# Side-chain replacements in a minibinder for a phosphoribosyltransferase domain

A histidine, set among arginines and lysines on a helix, is the landmark of this site on a phosphoribosyltransferase domain-containing protein from Actinomycetota. All structures and binding effects described here are computed, and none is measured.

Target sequence: MRSGQAFGELVFPHRCLGCGLLGEQLCTRCLVSWNCLPLLTHVNELVVYSAIMYSPVASRVLLAAKENGILTADNLIVDAMRQAIARPRMDYGTSPLLVPIPSQRHAIRKRGRDFLGEITTRVAGLEGYSTRDLLLHRRRIKDQSILDAQSRHSNLHNSLVLKENILRVREAILIDDLVTTGATLSEASRALKEAGFSVLCAVTACVAQPLR

Starting minibinder, 93 residues: MMTLKELKEKIVDMLEKGLLPPGTEIGEKRAEQIKEIIKDLDLDELEQKLEEILEALRGEFGGEDDDDFDERAERVSLEAFGLITEAQEEEAA

Here is the predicted structure of the unmutated complex.
Amino acid sequence: MRSGQAFGELVFPHRCLGCGLLGEQLCTRCLVSWNCLPLLTHVNELVVYSAIMYSPVASRVLLAAKENGILTADNLIVDAMRQAIARPRMDYGTSPLLVPIPSQRHAIRKRGRDFLGEITTRVAGLEGYSTRDLLLHRRRIKDQSILDAQSRHSNLHNSLVLKENILRVREAILIDDLVTTGATLSEASRALKEAGFSVLCAVTACVAQPLR
Amino acid sequence: MMTLKELKEKIVDMLEKGLLPPGTEIGEKRAEQIKEIIKDLDLDELEQKLEEILEALRGEFGGEDDDDFDERAERVSLEAFGLITEAQEEEAA
């Protein structure tokens, strides 16, 4: 005999996270775009392992998790991260710390949750890792302009700092939801290395272009 | 199939509607400046420049008291990079 929530889901079908059509939580058509593969890219010398080719469907899954706290989307992202970390887990074991890229300070306050921190904690628990929130966004002086974007090589340089650095473990794996150009991962790697960490690789759920 | 010009126009529209102050001279001026900045970029250059533009807009229009700006910026970023990625895959095909 079924109870509460499970019975309700059988009577009232879900809307697809990718396209919105009634039926499954991720319909067969959209599932083609959310198919875990062993994807790899490089950000300078940093190896980045990922599972999902980024797409408009993938962006909707990420937004559903980040903006709406949709548990099904969270689960899809956790599963993708678990697939992506499989090779690093085999190569390095589970002793490295998982270090998530920090959300912007204001987004955490507005949403009431640290999405990537929560995802990282779940992946760490399921795969046998420890995790630490070592990085913060540097508080920005409001004097930048769009004209500076034409002349700059990078706006992200020195944009991240460490919270605290009294730790016994000095190997890290960076965690993010999506890698595009890799500028954020590069900056995070710089900040950790300057603090004495060995950054072994990064793991993301999604990657925009595996090779560039 | 969306052309590179059409993609750029859509990205500027997304930035304007999500991140620029609506109905203001400064918002209109910044939208025109963004159009000029990306005018001659290819897809890979556009991808790189979009990150710089988003950070600059956060610096100019984001604030300690505007929690909504960071959320809107993240939405625009995820959606715009999704469109750019789709266009890059179509070129490779």

Each variant carries one replacement and is compared with the parent sequence, meaning the best design up to that point.

## D67Y

What happens to binding when the binder carries D67Y? Predicted binding deteriorates, and D67 stays. The replacement exchanges a small acid on binder helix 4 for a large aromatic ring. Neither the starting design nor the variant can be placed reliably on the target, so no contacts explain the difference.

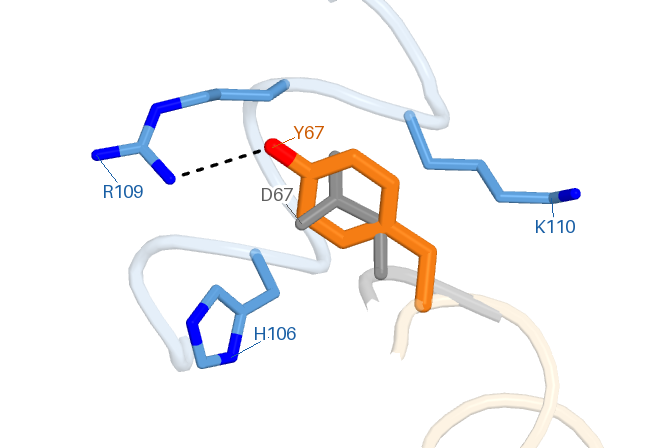
D67Y is shown near target H106, R109 and K110, with the old side chain gray, the new one orange and target residues blue. Each close-up shows one of several predicted models, with close polar atoms joined by dashes; the text goes by what most predictions agree on, which may be fewer bonds.

## D70E

Does the D70E variant show enhanced affinity over the parent sequence? Yes, predicted affinity is greatly enhanced, and E70 is carried forward. The binder now takes a well-defined position, with E70 on helix 4 resting against target H106. Since the charge is unchanged, glutamate's extra methylene probably supplies reach that aspartate lacks.

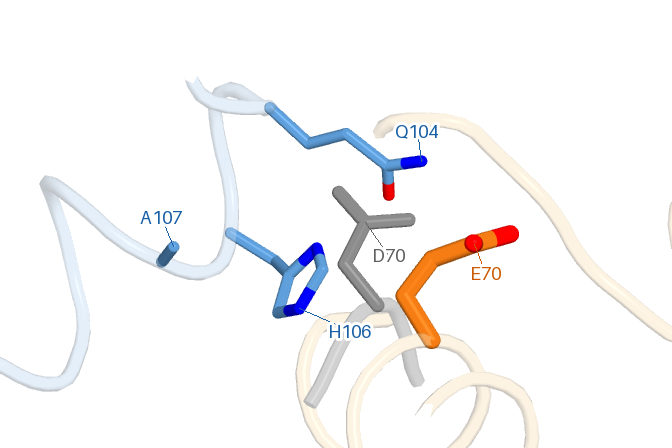
D70E is shown with target Q104, H106 and A107.

## E86D

Does the E86D variant gain or lose affinity? It loses a great deal of predicted affinity, so E86 stays. This helix 4 glutamate lies against target P56, whereas the aspartate variant has no dependable placement. The longer carbon stem may be needed to meet the nonpolar proline ring.

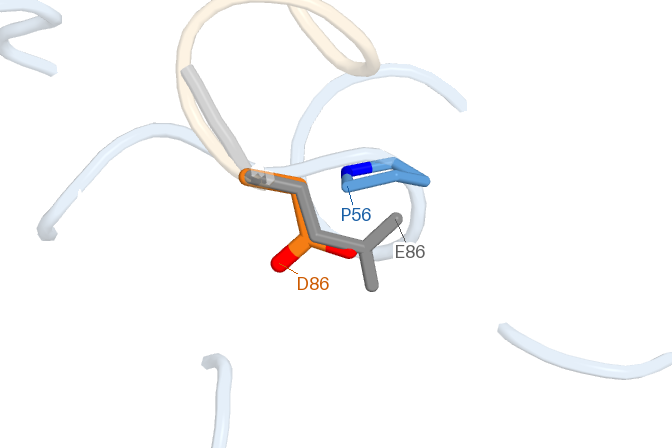
E86D is shown with target P56.

## E74D

Is the E74D variant going to bind the target worse? Yes, it is predicted to bind far worse, and E74 remains. From helix 4, E74 forms salt bridges with target K66 and R111, despite the nearby negative charge of target E67. With aspartate the modelled complex becomes uncertain, perhaps because a shorter acid cannot reach both positive partners.

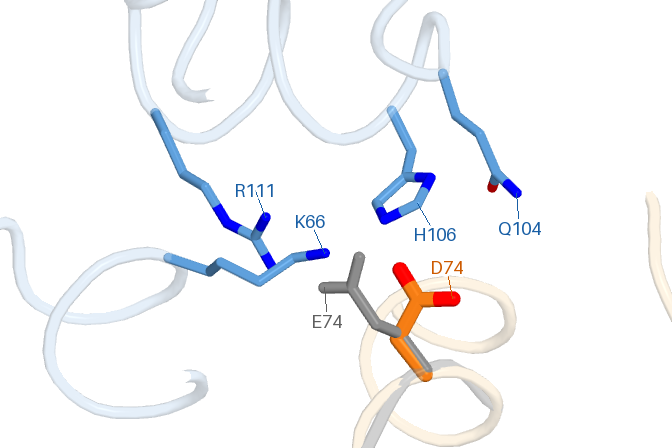
E74D is shown with target K66, Q104, H106 and R111.

## E51L

What happens to binding when the binder carries E51L? Predicted binding deteriorates sharply, and E51 is kept. On helix 3, this glutamate touches target T181 and hydrogen-bonds to it. The leucine variant finds no convincing position. Its side chain cannot form hydrogen bonds, which suggests that this spot needs a polar partner.

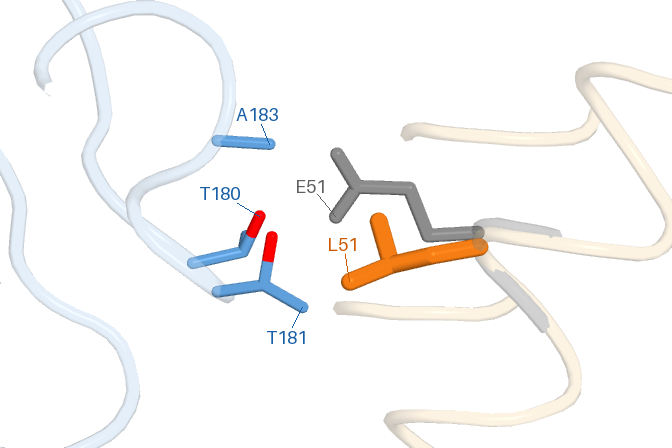
E51L is shown with target T180, T181 and A183.

## D68E

Does the D68E variant show enhanced affinity? No, computed affinity is comparable, and the parent sequence keeps D68. Either acid at this helix 4 position forms a salt bridge with target K110. The flexible lysine can presumably accommodate both lengths.

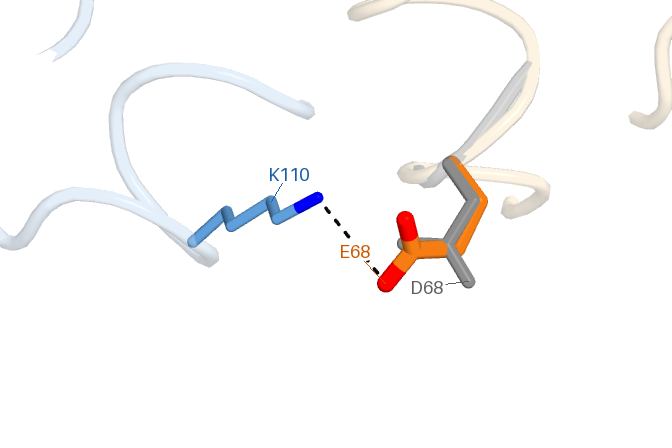
D68E is shown with target K110.

## E89R

Does the E89R variant gain or lose affinity? It gains predicted affinity and becomes the parent sequence. Near the end of helix 4, E89 lies against target M53 and pairs with target R212. Arginine gives up that salt bridge, keeps the methionine contact and hydrogen-bonds to the backbone of target Y54.

Unlike glutamate, arginine can donate a side-chain hydrogen bond to a backbone carbonyl, which may explain the gain. New hydrogen bonds from the backbone of binder G63 and E64 to target H106 could also contribute.

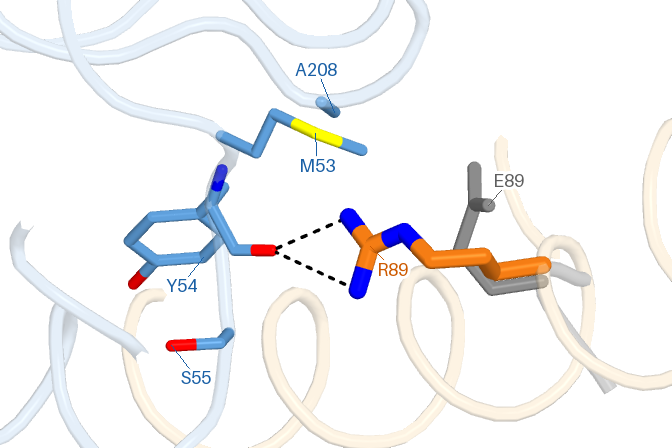
E89R is shown with target M53, Y54, S55 and A208.

## T85A

Is the T85A variant going to bind the target worse? No, it is predicted to bind far better, and A85 joins the parent sequence. Both threonine and alanine at this helix 4 position sit against target Y54 and A208. Elsewhere, binder I34 now meets target I146, while hydrogen bonds disappear between binder G63 and E64 and target H106, and between binder Q88 and target Q209.

The local partners are unchanged and do not explain so large a gain. Alanine may fit a tight space more easily, and it generally suits a helix better than threonine does.

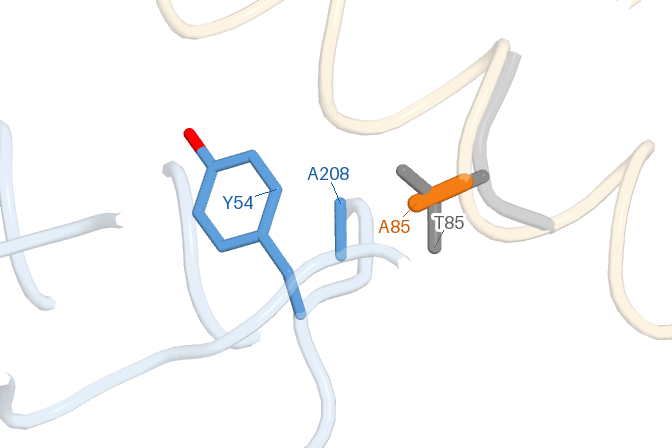
T85A is shown with target Y54 and A208.

## E52V

What happens to binding when the binder carries E52V? Predicted binding stays level, and E52 is retained. This helix 3 glutamate only grazes target A149 and R152. Valine settles against both, as well as target H153 and S154, and binder D44 gains a hydrogen bond to target Q209. A broader contact surface evidently need not improve a design.

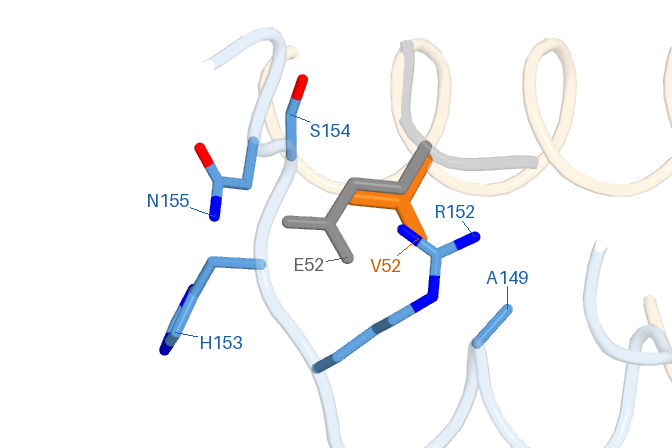
E52V is shown with target A149, R152, H153, S154 and N155.

## K49Q

Does the K49Q variant show enhanced affinity? No, expected affinity is comparable, so K49 stays. Both residues hydrogen-bond from helix 3 to the backbone of target A149, suggesting that the positive charge is dispensable. New contacts from binder D44, E55 and G63 to target Q209, N155 and H106, respectively, bring no clear advantage.

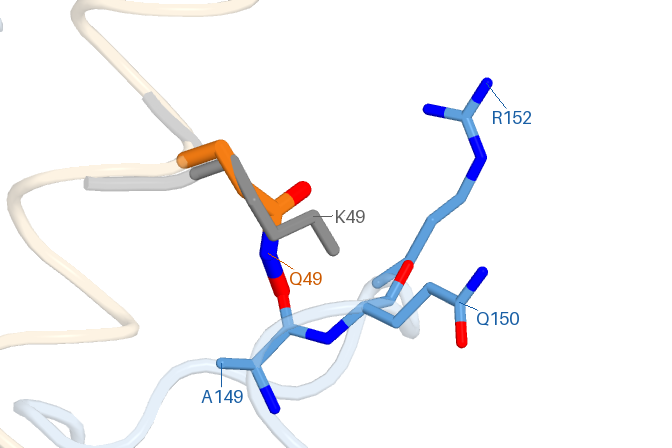
K49Q is shown with target A149, Q150 and R152.

## I37T

Does the I37T variant gain or lose affinity? Neither; predicted affinity is conserved, and I37 remains. On helix 2, isoleucine leans on target I146 and Q150, while threonine makes no lasting contact. Binder I34 and A56 also let go of target I146, as binder D44 gains a hydrogen bond to target Q209. The nonpolar patch may contribute little, or the new bond may offset its loss.

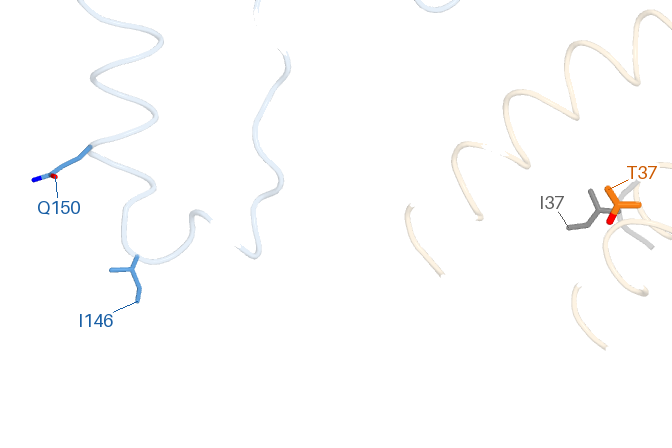
I37T is shown with target I146 and Q150.

## D67E

Is the D67E variant going to bind the target worse? No, it is predicted to bind about equally, and D67 is kept. In the parent sequence, this aspartate now lies against target H106 and R109, forming a salt bridge with the arginine. Glutamate merely brushes target H106 and K110, so that bridge appears dispensable.

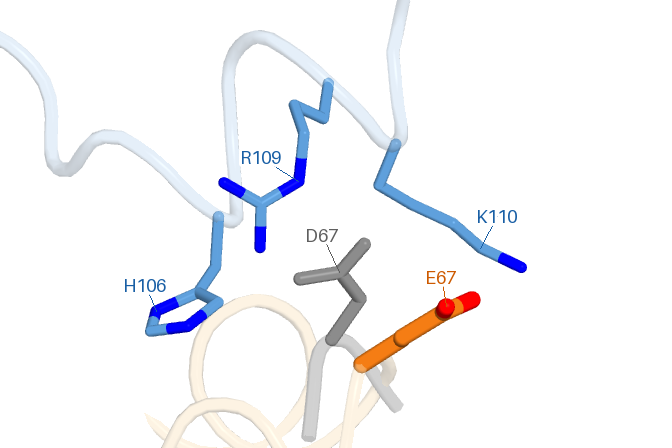
D67E is shown with target H106, R109 and K110.

## R89Q

What happens to binding when the binder carries R89Q? Modelled binding stays level, and R89 remains. Both side chains touch target M53 and hydrogen-bond to the backbone of target Y54 and A208. Elsewhere, binder D44 and E47 gain contacts with target Q209 and T180, respectively, and binder I34 leaves target I146. Taken together, glutamate, arginine and glutamine suggest that position 89 benefits from a hydrogen-bond donor, charged or neutral.

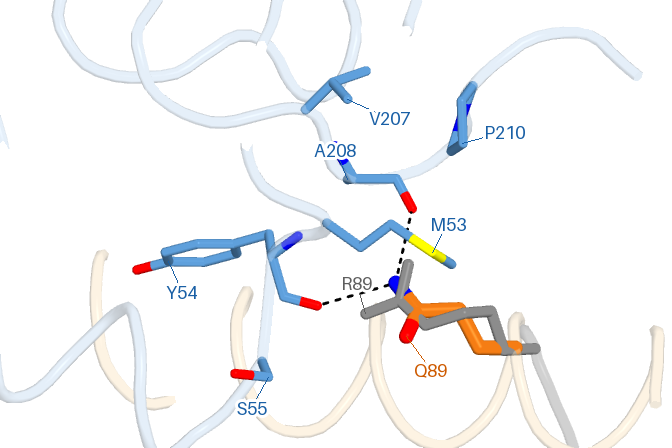
R89Q is shown with target M53, Y54, S55, V207, A208 and P210.

## E71V

Does the E71V variant show enhanced affinity? No, predicted affinity is greatly diminished, and E71 stays. This helix 4 glutamate forms a salt bridge with target K110, although it also lies near the acidic target E67. Valine still touches the lysine but cannot pair with its charge, a likely cause of the decline.

Binder I34 and E47 also lose contacts with target I146 and Q209, respectively. New ones from binder L78 to target S59 and from binder F81 to target Y54 apparently fail to compensate.

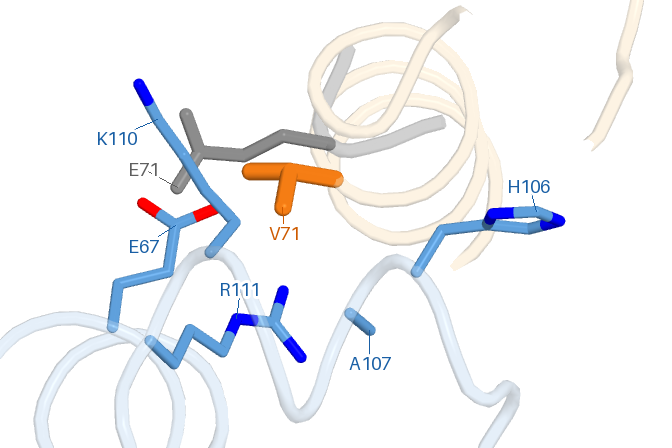
E71V is shown with target E67, H106, A107, K110 and R111.

## G82F

Does the G82F variant gain or lose affinity? It loses predicted affinity by a wide margin, so G82 is retained. Here helix 4 skims target Y54, S55 and P56, and with phenylalanine the binder cannot be placed reliably. Glycine's faint contact probably marks a close approach that leaves no room for a ring.

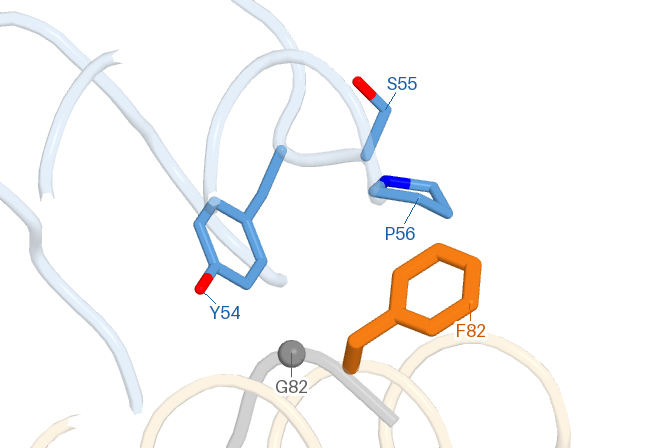
G82F is shown with target Y54, S55 and P56.

## A56S

Is the A56S variant going to bind the target worse? No, it is expected to bind about equally, and A56 stays. This helix 3 alanine touches target I146. Serine has no persistent partner, and binder I34 also parts from that isoleucine. As with I37T, loosening this patch seems to cost little.

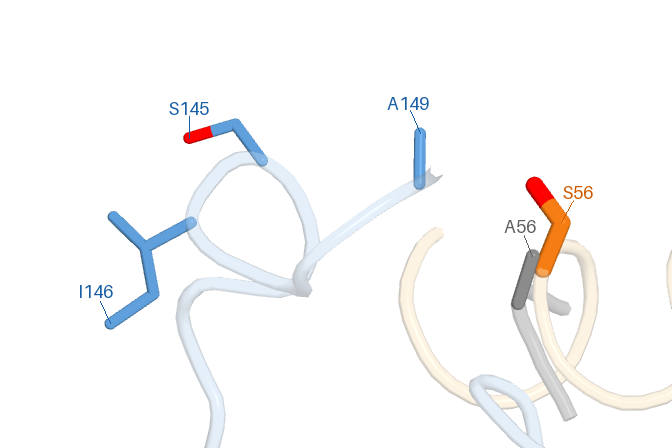
A56S is shown with target S145, I146 and A149.

## L78V

What happens to binding when the binder carries L78V? Predicted binding deteriorates severely, and L78 is kept. Both residues, midway along helix 4, touch target L63 and hydrogen-bond through their backbone to target Y54. Valine also meets target S59, and binder D44 bonds to target Q209. However, binder R75 loses contact with target L63, and binder E74 lies close to the like-charged target E67.

These changes do not clearly explain the size of the loss. Shorter and branched next to the backbone, valine may fill the space less well or destabilize the helix.

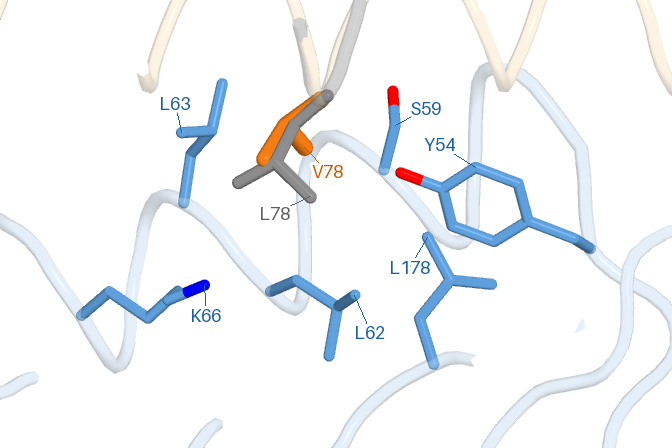
L78V is shown with target Y54, S59, L62, L63, K66 and L178.

## The resulting design and the target's preferences

The best design carries D70E, T85A and E89R. It is predicted to bind far better than the start, with a confidently modelled interface.

Final sequence: MMTLKELKEKIVDMLEKGLLPPGTEIGEKRAEQIKEIIKDLDLDELEQKLEEILEALRGEFGGEDDDDFEERAERVSLEAFGLIAEAQREEAA

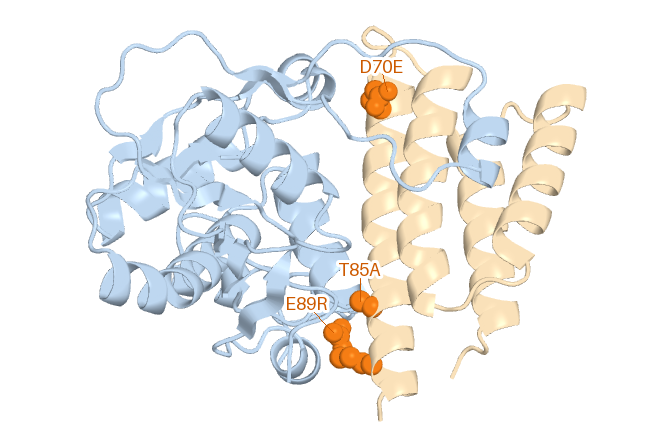
The final complex is shown with the target pale blue, the binder pale orange and the side chains from D70E, T85A and E89R as orange spheres.

The predictions favor an interface carried mainly by binder helix 4. Its early turns call for glutamates: E70 lies against target H106 and pairs with target R140, E71 pairs with target K110, and E74 bridges target K66 and R111. Length appears to matter along with charge, since aspartate at 70 or 74 fares far worse, as does valine at 71.

Further along, the predictions favor leucine at 78 against target L63, glycine at 82, alanine at 85 against target Y54 and A208, and glutamate at 86 beside target P56. Position 89 suits arginine or glutamine, either of which can donate hydrogen bonds to the target backbone. Replacements to avoid in this stretch are valine at 78, a bulky ring at 82, threonine at 85, aspartate at 86 and glutamate at 89.

On helix 3, the predictions favor glutamate over leucine at 51, where it hydrogen-bonds to target T181. Binder positions 37, 49, 52, 56 and 68 tolerate the replacements tried, and position 67 accepts either acid, although tyrosine there fares worse in the starting design.